# Editing a nanobody against ribosomal protein eL31

The starting design is a nanobody (VHH) of 123 residues, modelled against large ribosomal subunit protein eL31 from Methanosarcinales. Nothing here was measured: every structure and outcome is a computed prediction.

Target sequence: MVEAGEEHVYIIPLRGVKFVPRWLRSKRAVKEVFKFLEQHTKTDKTQIRLDTAISEKIWERGSQKPPSKIRIRTMKFEDGMLEAELASE

Starting design: QVKLEESGGGSVQAGGSLRLSCAASGHTGSIYYMGWFRQVPGKEREGVARIRVSGGSTWYADSVRDRFTISQDNAKNTVYLQMNSLKLEDTAIYYCTLALDPDDDYLMYERVWGQGTQVTVSS

Modelled complex:
């Protein structure tokens, strides 16, 4: 469980996108990010906020070519909200 | 468009205190949080402190916890960073930032940055 005030960096594999039609892969990749974070931080989806830079990175090459993994930093506020931003390599 | 105006930076001796201010103006009705990052030249920008506008919940980096305090004046869309017990390693450019609420069900936010203010701590 991620406690309030903690900061973590995750490298999230996005391989689950291969189970959907090609034109839906970047949309699925965003869902994979939320699913990963829910599981690994035990935070409900409604308490997770992603910086738009994350979706911009996933959609950078269109709907069919999301990256195979994405590096994300999380920060958990005292009220239980989890925030995520794109981490540099 | 949202505009951020930082103030309060400068030089101080180690062990001293400074208070940074950041005022947001323009289209400010959807601010989700405000906060501070800092950057030492040649290094990545790192988060320092953030406060959620609704409810006032805070987050602090471990390196500043118990020395820095973030607070807000919601009537003025302004946040303050009280920096106490300053150390040489606190020397950096401090950037104010804010996040606007998401417009859809993806729970995304968009961050806006100030121009930065220099804080220099000397022995």
């Amino acid at each position: 469980m991620v406690e309030a005030g903690e900061e973590h960096v995750y490298i999230i594999p996005l391989r689950g996108v291969k189970f959907v039609p090609r034109w839906l892969r970047s949309k699925r990749a965003v869902k994979e990010v939320f699913k990963f974070l829910e599981q690994h931080t035990k935070t409900d989806k409604t308490q997770i906020r992603l910086d738009t830079a994350i979706s911009e990175k996933i959609w950078e090459r269109g709907s069919q070519k999301p990256p195979s993994k994405i590096r994300i930093r999380t920060m958990k506020f005292e009220d239980g909200m989890l925030e995520a931003e794109l981490a540099s390599e | 468009q949202v505009k951020l105006e930082e103030s309060g930076g400068g030089s101080v001796q180690a062990g001293g205190s400074l208070r940074l201010s950041c005022a947001a103006s323009g289209h400010t009705g959807s601010i989700y949080y405000m906060g501070w990052f800092r950057q030492v030249p040649g290094k990545e920008r790192e988060g320092v402190a953030r406060i959620r506008v609704s409810g006032g919940s805070t987050w602090y980096a471990d390196s500043v916890r118990d020395r820095f305090t973030i607070s807000q004046d919601n009537a003025k869309n302004t946040v303050y960073l009280q920096m106490n017990s300053l150390k040489l390693e606190d020397t950096a450019i401090y950037y104010c930032t804010l996040a606007l609420d998401p417009d859809d069900d993806y729970l995304m936010y968009e961050r806006v940055w100030g121009q930065g203010t220099q804080v220099t701590v000397s022995s």

Residues are numbered sequentially along each chain, not by an antibody scheme, and all edits are in the binder. Its CDR3 runs alongside a target strand, where Leu107 and Tyr109 form backbone hydrogen bonds with target Leu50. In CDR2, Arg50, Arg52 and Trp59 pack on target Phe77, and the arginines form salt bridges with the acidic target residues Asp79, Glu83 and Glu85. CDR1 rests Tyr32 and Tyr33 against target Glu83. This is the first working design.

## Trial 1: p.Thr58Asn + p.Leu107Trp + p.Tyr109Thr

Thr58 hydrogen-bonds to target Glu78, Leu107 packs on target Phe34 and Lys45, and Tyr109 lies along target Arg49 to Asp51. When all three are replaced, predicted binding is greatly weakened, and the edits are dropped. The variant cannot be placed reliably, so its contacts are unknown. Crowding by tryptophan and loss of the tyrosine ring could both contribute.

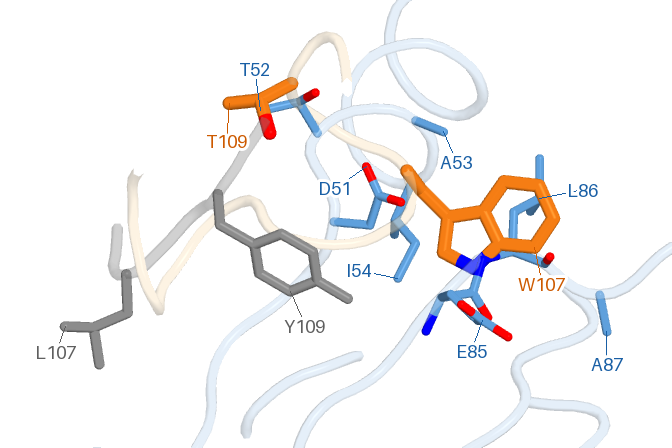
p.Tyr109Thr and p.Leu107Trp, overlaid on the earlier pose near target Asp51, Thr52 and Glu85, with old side chains gray, new ones orange and target residues blue. Throughout, dashed lines are the polar contacts of just the one model drawn; the text counts only contacts that most of the models share.

## Trial 2: p.Ser57Phe + p.Leu107Phe + p.Met108Asn

Ser57 hydrogen-bonds to the backbone of target Glu78 and Asp79, while Leu107 and Met108 cover target Phe34 and Leu50, respectively. The expected effect is a looser hold, and the working design stands. No trustworthy pose emerges. Asparagine plausibly suits a leucine neighbour less than methionine does, but either new ring could also be responsible.

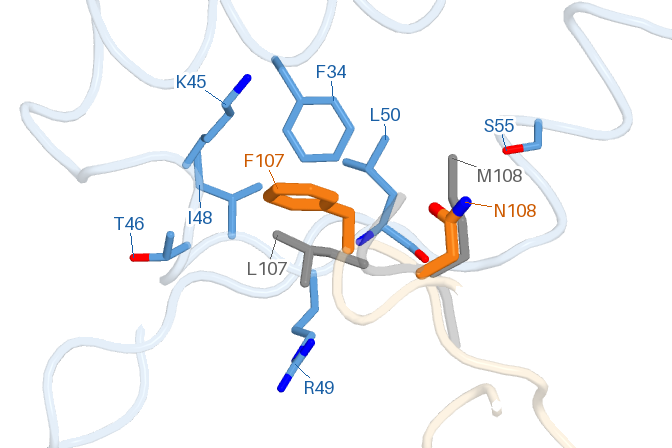
p.Leu107Phe and p.Met108Asn with target Phe34, Lys45 and Leu50.

## Trial 3: p.Ser57Arg

This edit puts a long, positive side chain where serine sits against target Asp79. According to the structural model, it sharply decreases binding, and it is not kept. The binder's position becomes uncertain. Opposite charges look attractive here, but the result suggests too little room beside the target loop.

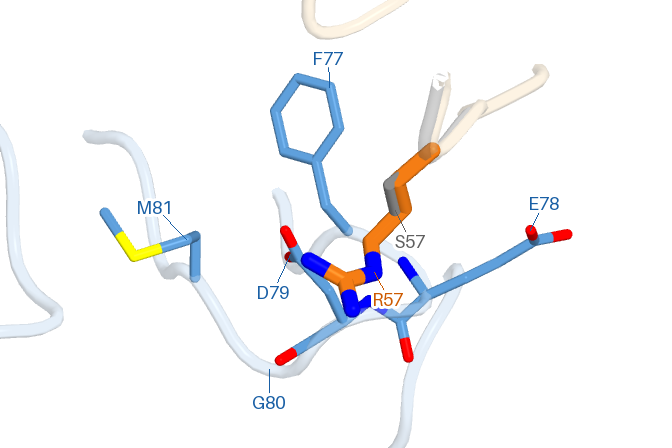
p.Ser57Arg, overlaid on the earlier pose beside target Phe77, Glu78 and Asp79.

## Trial 4: p.Thr58Val + p.Met108Leu + p.Tyr109Val

Thr58 bonds to target Glu78, and Met108 and Tyr109 both pack on target Leu50. With these edits in the working design, computed binding is much weaker, so they are discarded. There is no dependable pose to inspect. Valine lacks threonine's hydroxyl and covers far less surface than tyrosine, and either loss might matter.

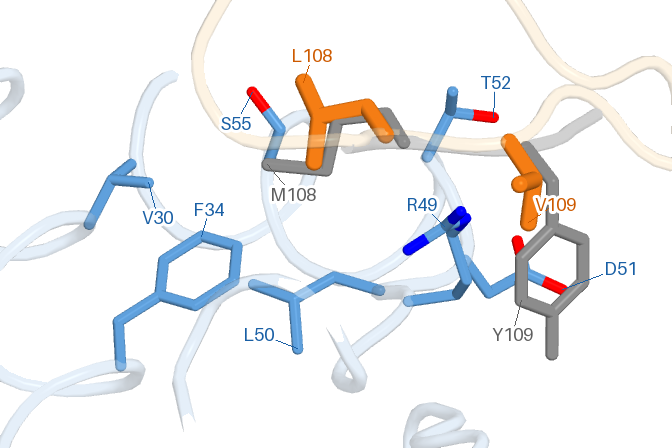
p.Tyr109Val and p.Met108Leu with target Phe34, Arg49, Leu50 and Asp51.

## Trial 5: p.Tyr33Ile + p.Glu110Asn

Tyr33 packs on target Glu83, and Glu110 only grazes target Thr52. The predicted hold is looser, and neither edit is retained. The model settles on no clear arrangement. Isoleucine offers nothing polar to a glutamate, although its effect cannot be separated from the shortening at position 110.

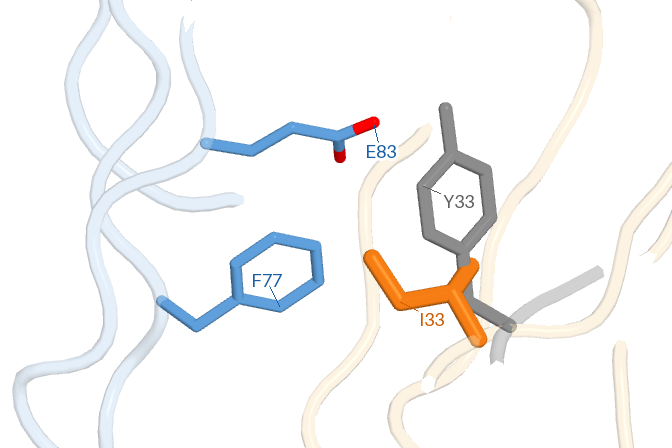
p.Tyr33Ile with target Phe77 and Glu83.

## Trial 6: p.Ser57Arg + p.Trp59Leu + p.Tyr109Arg

Ser57 adjoins target Asp79, Trp59 spans target Gly5, Glu7, Met75 and Phe77, and Tyr109 packs on target Arg49 to Asp51. The model indicates a large decrease in binding, and the set is dropped. The pose is unresolved. Since p.Ser57Arg alone is already very costly, this says little about the two aromatic residues.

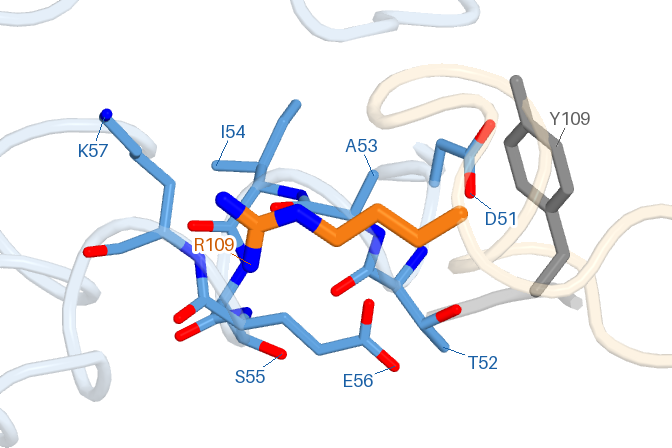
p.Tyr109Arg, overlaid on the earlier pose near target Asp51, Thr52 and Glu56.

## Trial 7: p.Tyr33Ser + p.Ser57Gly

Both edits shrink a residue: Tyr33 against target Glu83, and Ser57 against the backbone of target Glu78 and Asp79. When they are introduced, predicted binding improves, and the variant becomes the working design.

Ser33 hydrogen-bonds to target Glu83, which binder Tyr109 now also touches. Gly57 only brushes the target loop, but its neighbour Thr58 gains a backbone hydrogen bond to target Glu78, and binder Arg65 reaches the backbone of target Ala4. Binder Arg111 loses its salt bridges, and Arg52 its packing on target Asp79. Less bulk may let the binder settle more comfortably, though neither edit can be credited alone.

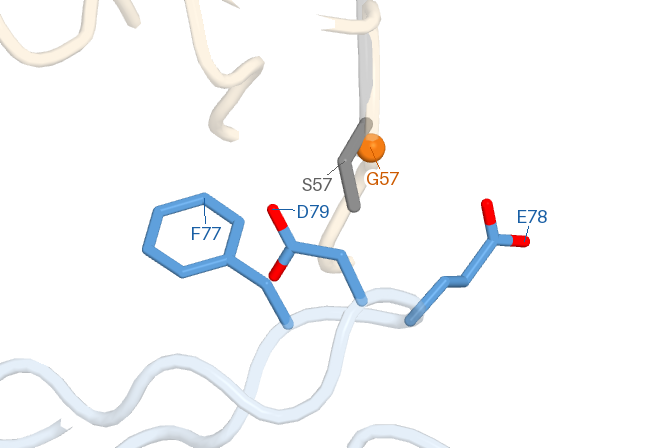
p.Ser57Gly beside target Phe77, Glu78 and Asp79.

## Trial 8: p.Leu107Met + p.Glu110Leu

Leu107 packs on target Phe34 and Lys45, and Glu110 now packs on target Thr52. The modelled hold is about as tight as before, so the working design is unchanged. Met107 reproduces the leucine's contacts, Leu110 just skims target Thr52, and binder Arg65 releases target Ala4. Position 107 apparently accepts another flexible hydrophobic residue, and the charge at 110 seems dispensable.

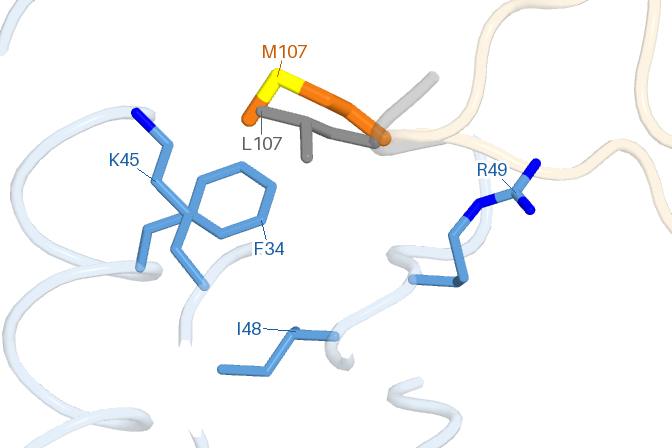
p.Leu107Met with target Phe34, Lys45, Ile48 and Arg49.

## Trial 9: p.Glu110Asp

This edit keeps the charge beside target Thr52 but shortens the side chain by one carbon. According to the model, binding falls steeply, and glutamate stays. No credible pose remains, and the modest original contact does not explain so large an effect. Given the tolerance of leucine, a short polar group near the backbone may disturb CDR3, which would also fit the asparagine variant.

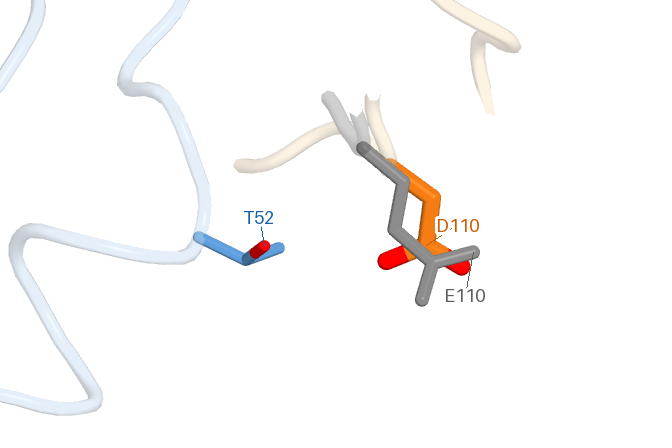
p.Glu110Asp beside target Thr52.

## Trial 10: p.Trp59Gln + p.Tyr109Glu

Trp59 packs on target Gly5, Met75 and Phe77, and Tyr109 on target Arg49 to Asp51 and Glu83. With both replaced, expected binding is greatly weakened, and the pair is set aside. The complex is too uncertain to yield contacts. Two broad packing surfaces are removed, and the new glutamate may be repelled by target Asp51 and Glu83.

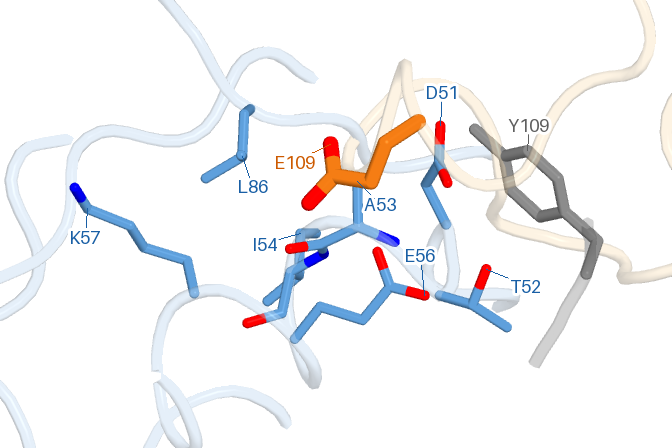
p.Tyr109Glu, overlaid on the earlier pose near target Asp51, Thr52 and Lys57.

## Trial 11: p.Thr58Asn

Thr58 holds target Glu78 through both backbone and side chain. The computed effect of asparagine is a looser hold, so threonine remains. Asn58 makes only glancing contact with target Phe77 and Glu78, and binder Arg65 loses target Ala4. Binder Gly56 instead bonds to the backbone of target Asp79. The loop seems to shift, suggesting that threonine's branched shape and hydroxyl together keep it aligned.

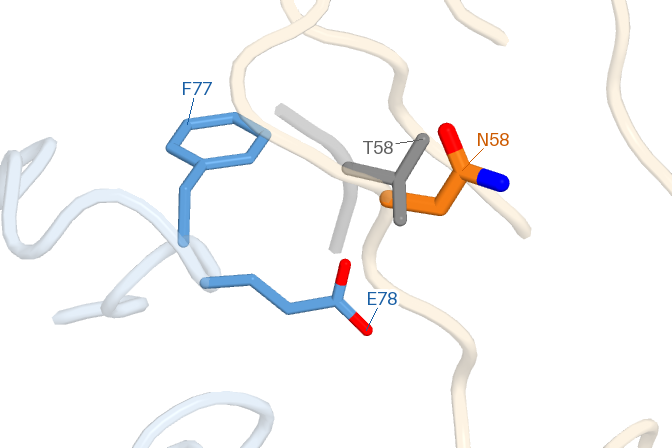
p.Thr58Asn beside target Phe77 and Glu78.

## Trial 12: p.Ser33Tyr + p.Gly57Ser + p.Tyr106Pro

Two edits restore starting residues, at Ser33, which bonds to target Glu83, and Gly57, which brushes target Phe77 and Glu78. The third replaces Tyr106, whose backbone bonds to target Arg49. The model predicts a large decrease in binding, and none is adopted. The binder has no reliable placement. Undoing the earlier gain probably contributes, while this trial cannot isolate the proline.

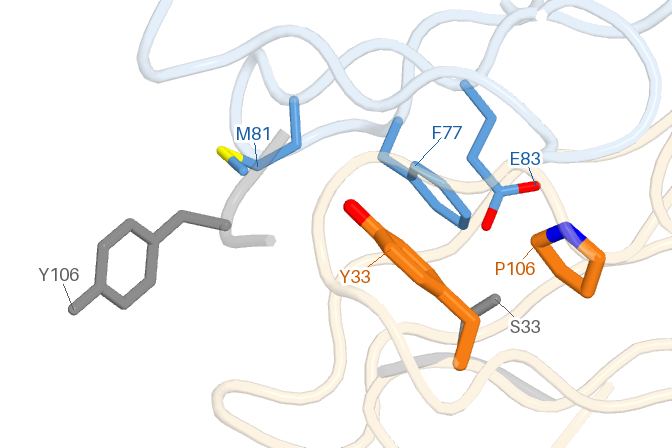
p.Ser33Tyr and p.Tyr106Pro, overlaid on the earlier pose, with target Phe77, Met81 and Glu83.

## Trial 13: p.Tyr32Phe + p.Thr58Ser + p.Ala99Gly

Tyr32 packs on target Arg49, Met81 and Glu83, Thr58 bonds to target Glu78, and Ala99 lightly touches target Glu83. When the three are trimmed, predicted binding is weakened, and the working design stands.

Phe32 preserves the packing, but Ser58 and Gly99 have no stable target contact. As in trial 11, binder Gly56 bonds to target Asp79 and binder Arg65 loses target Ala4. Binder Arg111 regains its salt bridges without rescuing the result. The recurring shift points tentatively to position 58, where a hydroxyl alone seems insufficient.

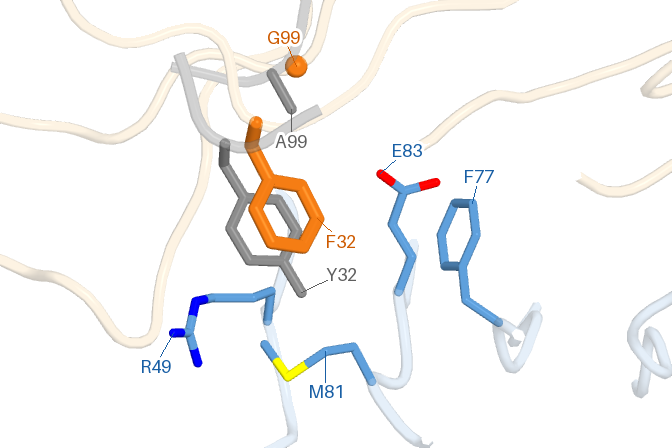
p.Tyr32Phe and p.Ala99Gly with target Arg49, Met81 and Glu83.

## Trial 14: p.Tyr106Pro

Tyr106 engages target Arg49 through its backbone only. The modelled hold is tighter with proline, which joins the working design. Pro106 keeps that hydrogen bond, while binder Arg65 loses target Ala4, so the contacts do not explain the gain. Proline may stiffen CDR3 just before it pairs with the target strand. The loss in trial 12 therefore probably reflects the reversions, alone or combined with proline.

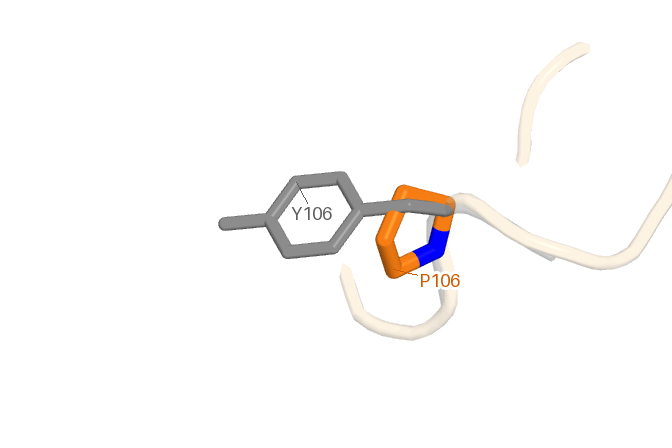
p.Tyr106Pro, with no target residue near enough to be drawn.

## Trial 15: p.Tyr32Asp + p.Asp104Tyr + p.Met108Phe

Tyr32 packs on target Arg49, Met81 and Glu83, Asp104 has no lasting contact, and Met108 now packs on target Leu50 and Thr52. According to the model, these edits increase binding, and all are carried forward.

Phe108 keeps the methionine's partners and extends to target Phe34 and Ser55. Asp32 just reaches target Arg49, and Tyr104 grazes target Thr52. A ring filling the largely hydrophobic patch between strand and helices is the likeliest explanation, although no variant isolates it.

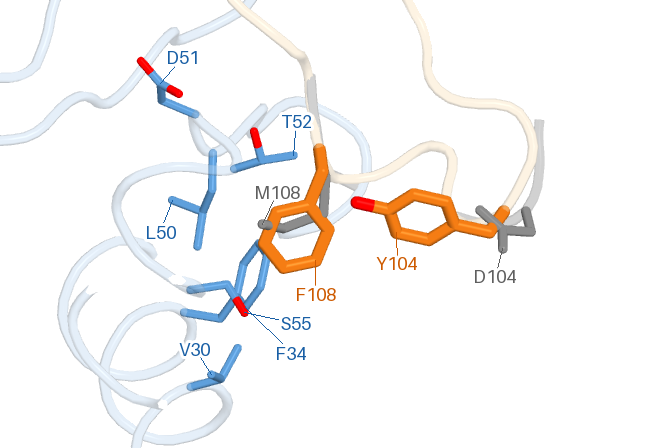
p.Met108Phe and p.Asp104Tyr with target Val30, Phe34, Leu50, Thr52 and Ser55.

## Trial 16: p.Ser30Asn + p.Gly55Ser

Neither Ser30 nor Gly55 touches the target consistently. When both are edited, predicted binding is essentially unchanged, and they are not adopted. Asn30 stays uninvolved, whereas Ser55 hydrogen-bonds to target Asp79, on which binder Arg52 packs again. A bond at this edge may do little more than replace one to water.

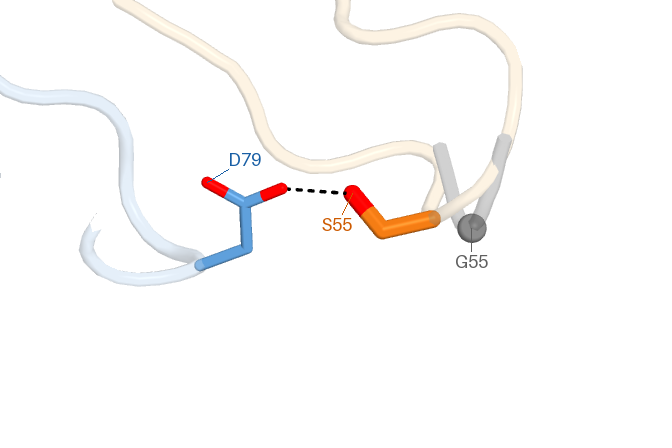
p.Gly55Ser beside target Asp79.

## The resulting design and the target's preferences

The best design is that of trial 15, carrying p.Tyr32Asp + p.Tyr33Ser + p.Ser57Gly + p.Asp104Tyr + p.Tyr106Pro + p.Met108Phe. It is predicted to bind far better than the start, with moderate confidence in the interface.

Final design: QVKLEESGGGSVQAGGSLRLSCAASGHTGSIDSMGWFRQVPGKEREGVARIRVSGGGTWYADSVRDRFTISQDNAKNTVYLQMNSLKLEDTAIYYCTLALDPDYDPLFYERVWGQGTQVTVSS

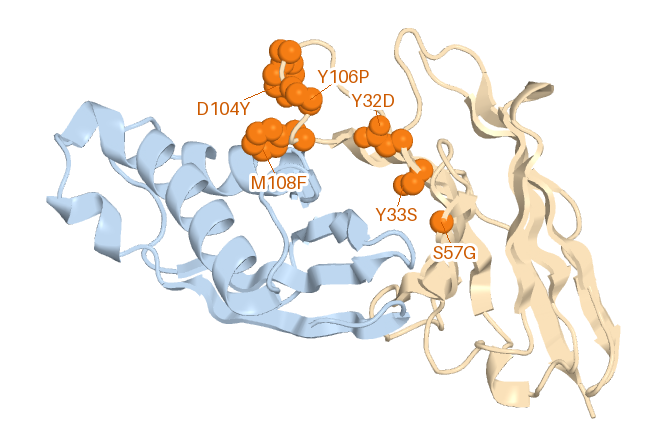
The final complex, with the target pale blue, the binder pale orange and side chains that differ from the start as orange spheres.

The predictions favor a CDR3 that pairs its backbone with target Leu50 and Thr52. On the binder, they favor proline at 106, leucine or methionine at 107, and, on evidence from combined edits, phenylalanine at 108 against target Phe34. Tyr109 and Trp59 supply broad aromatic packing and appear worth keeping, although neither was edited alone.

Around target Phe77 and Glu78, the model prefers binder Thr58, with small residues at 33 and 57 as a pair. Binder Arg50 and Arg52, never edited, complement the target's acidic residues. The predictions argue against bulk at 57 even when the charge looks suitable, against short polar residues at 110, and against giving up the threonine's bonds to target Glu78 for other contacts along the edge.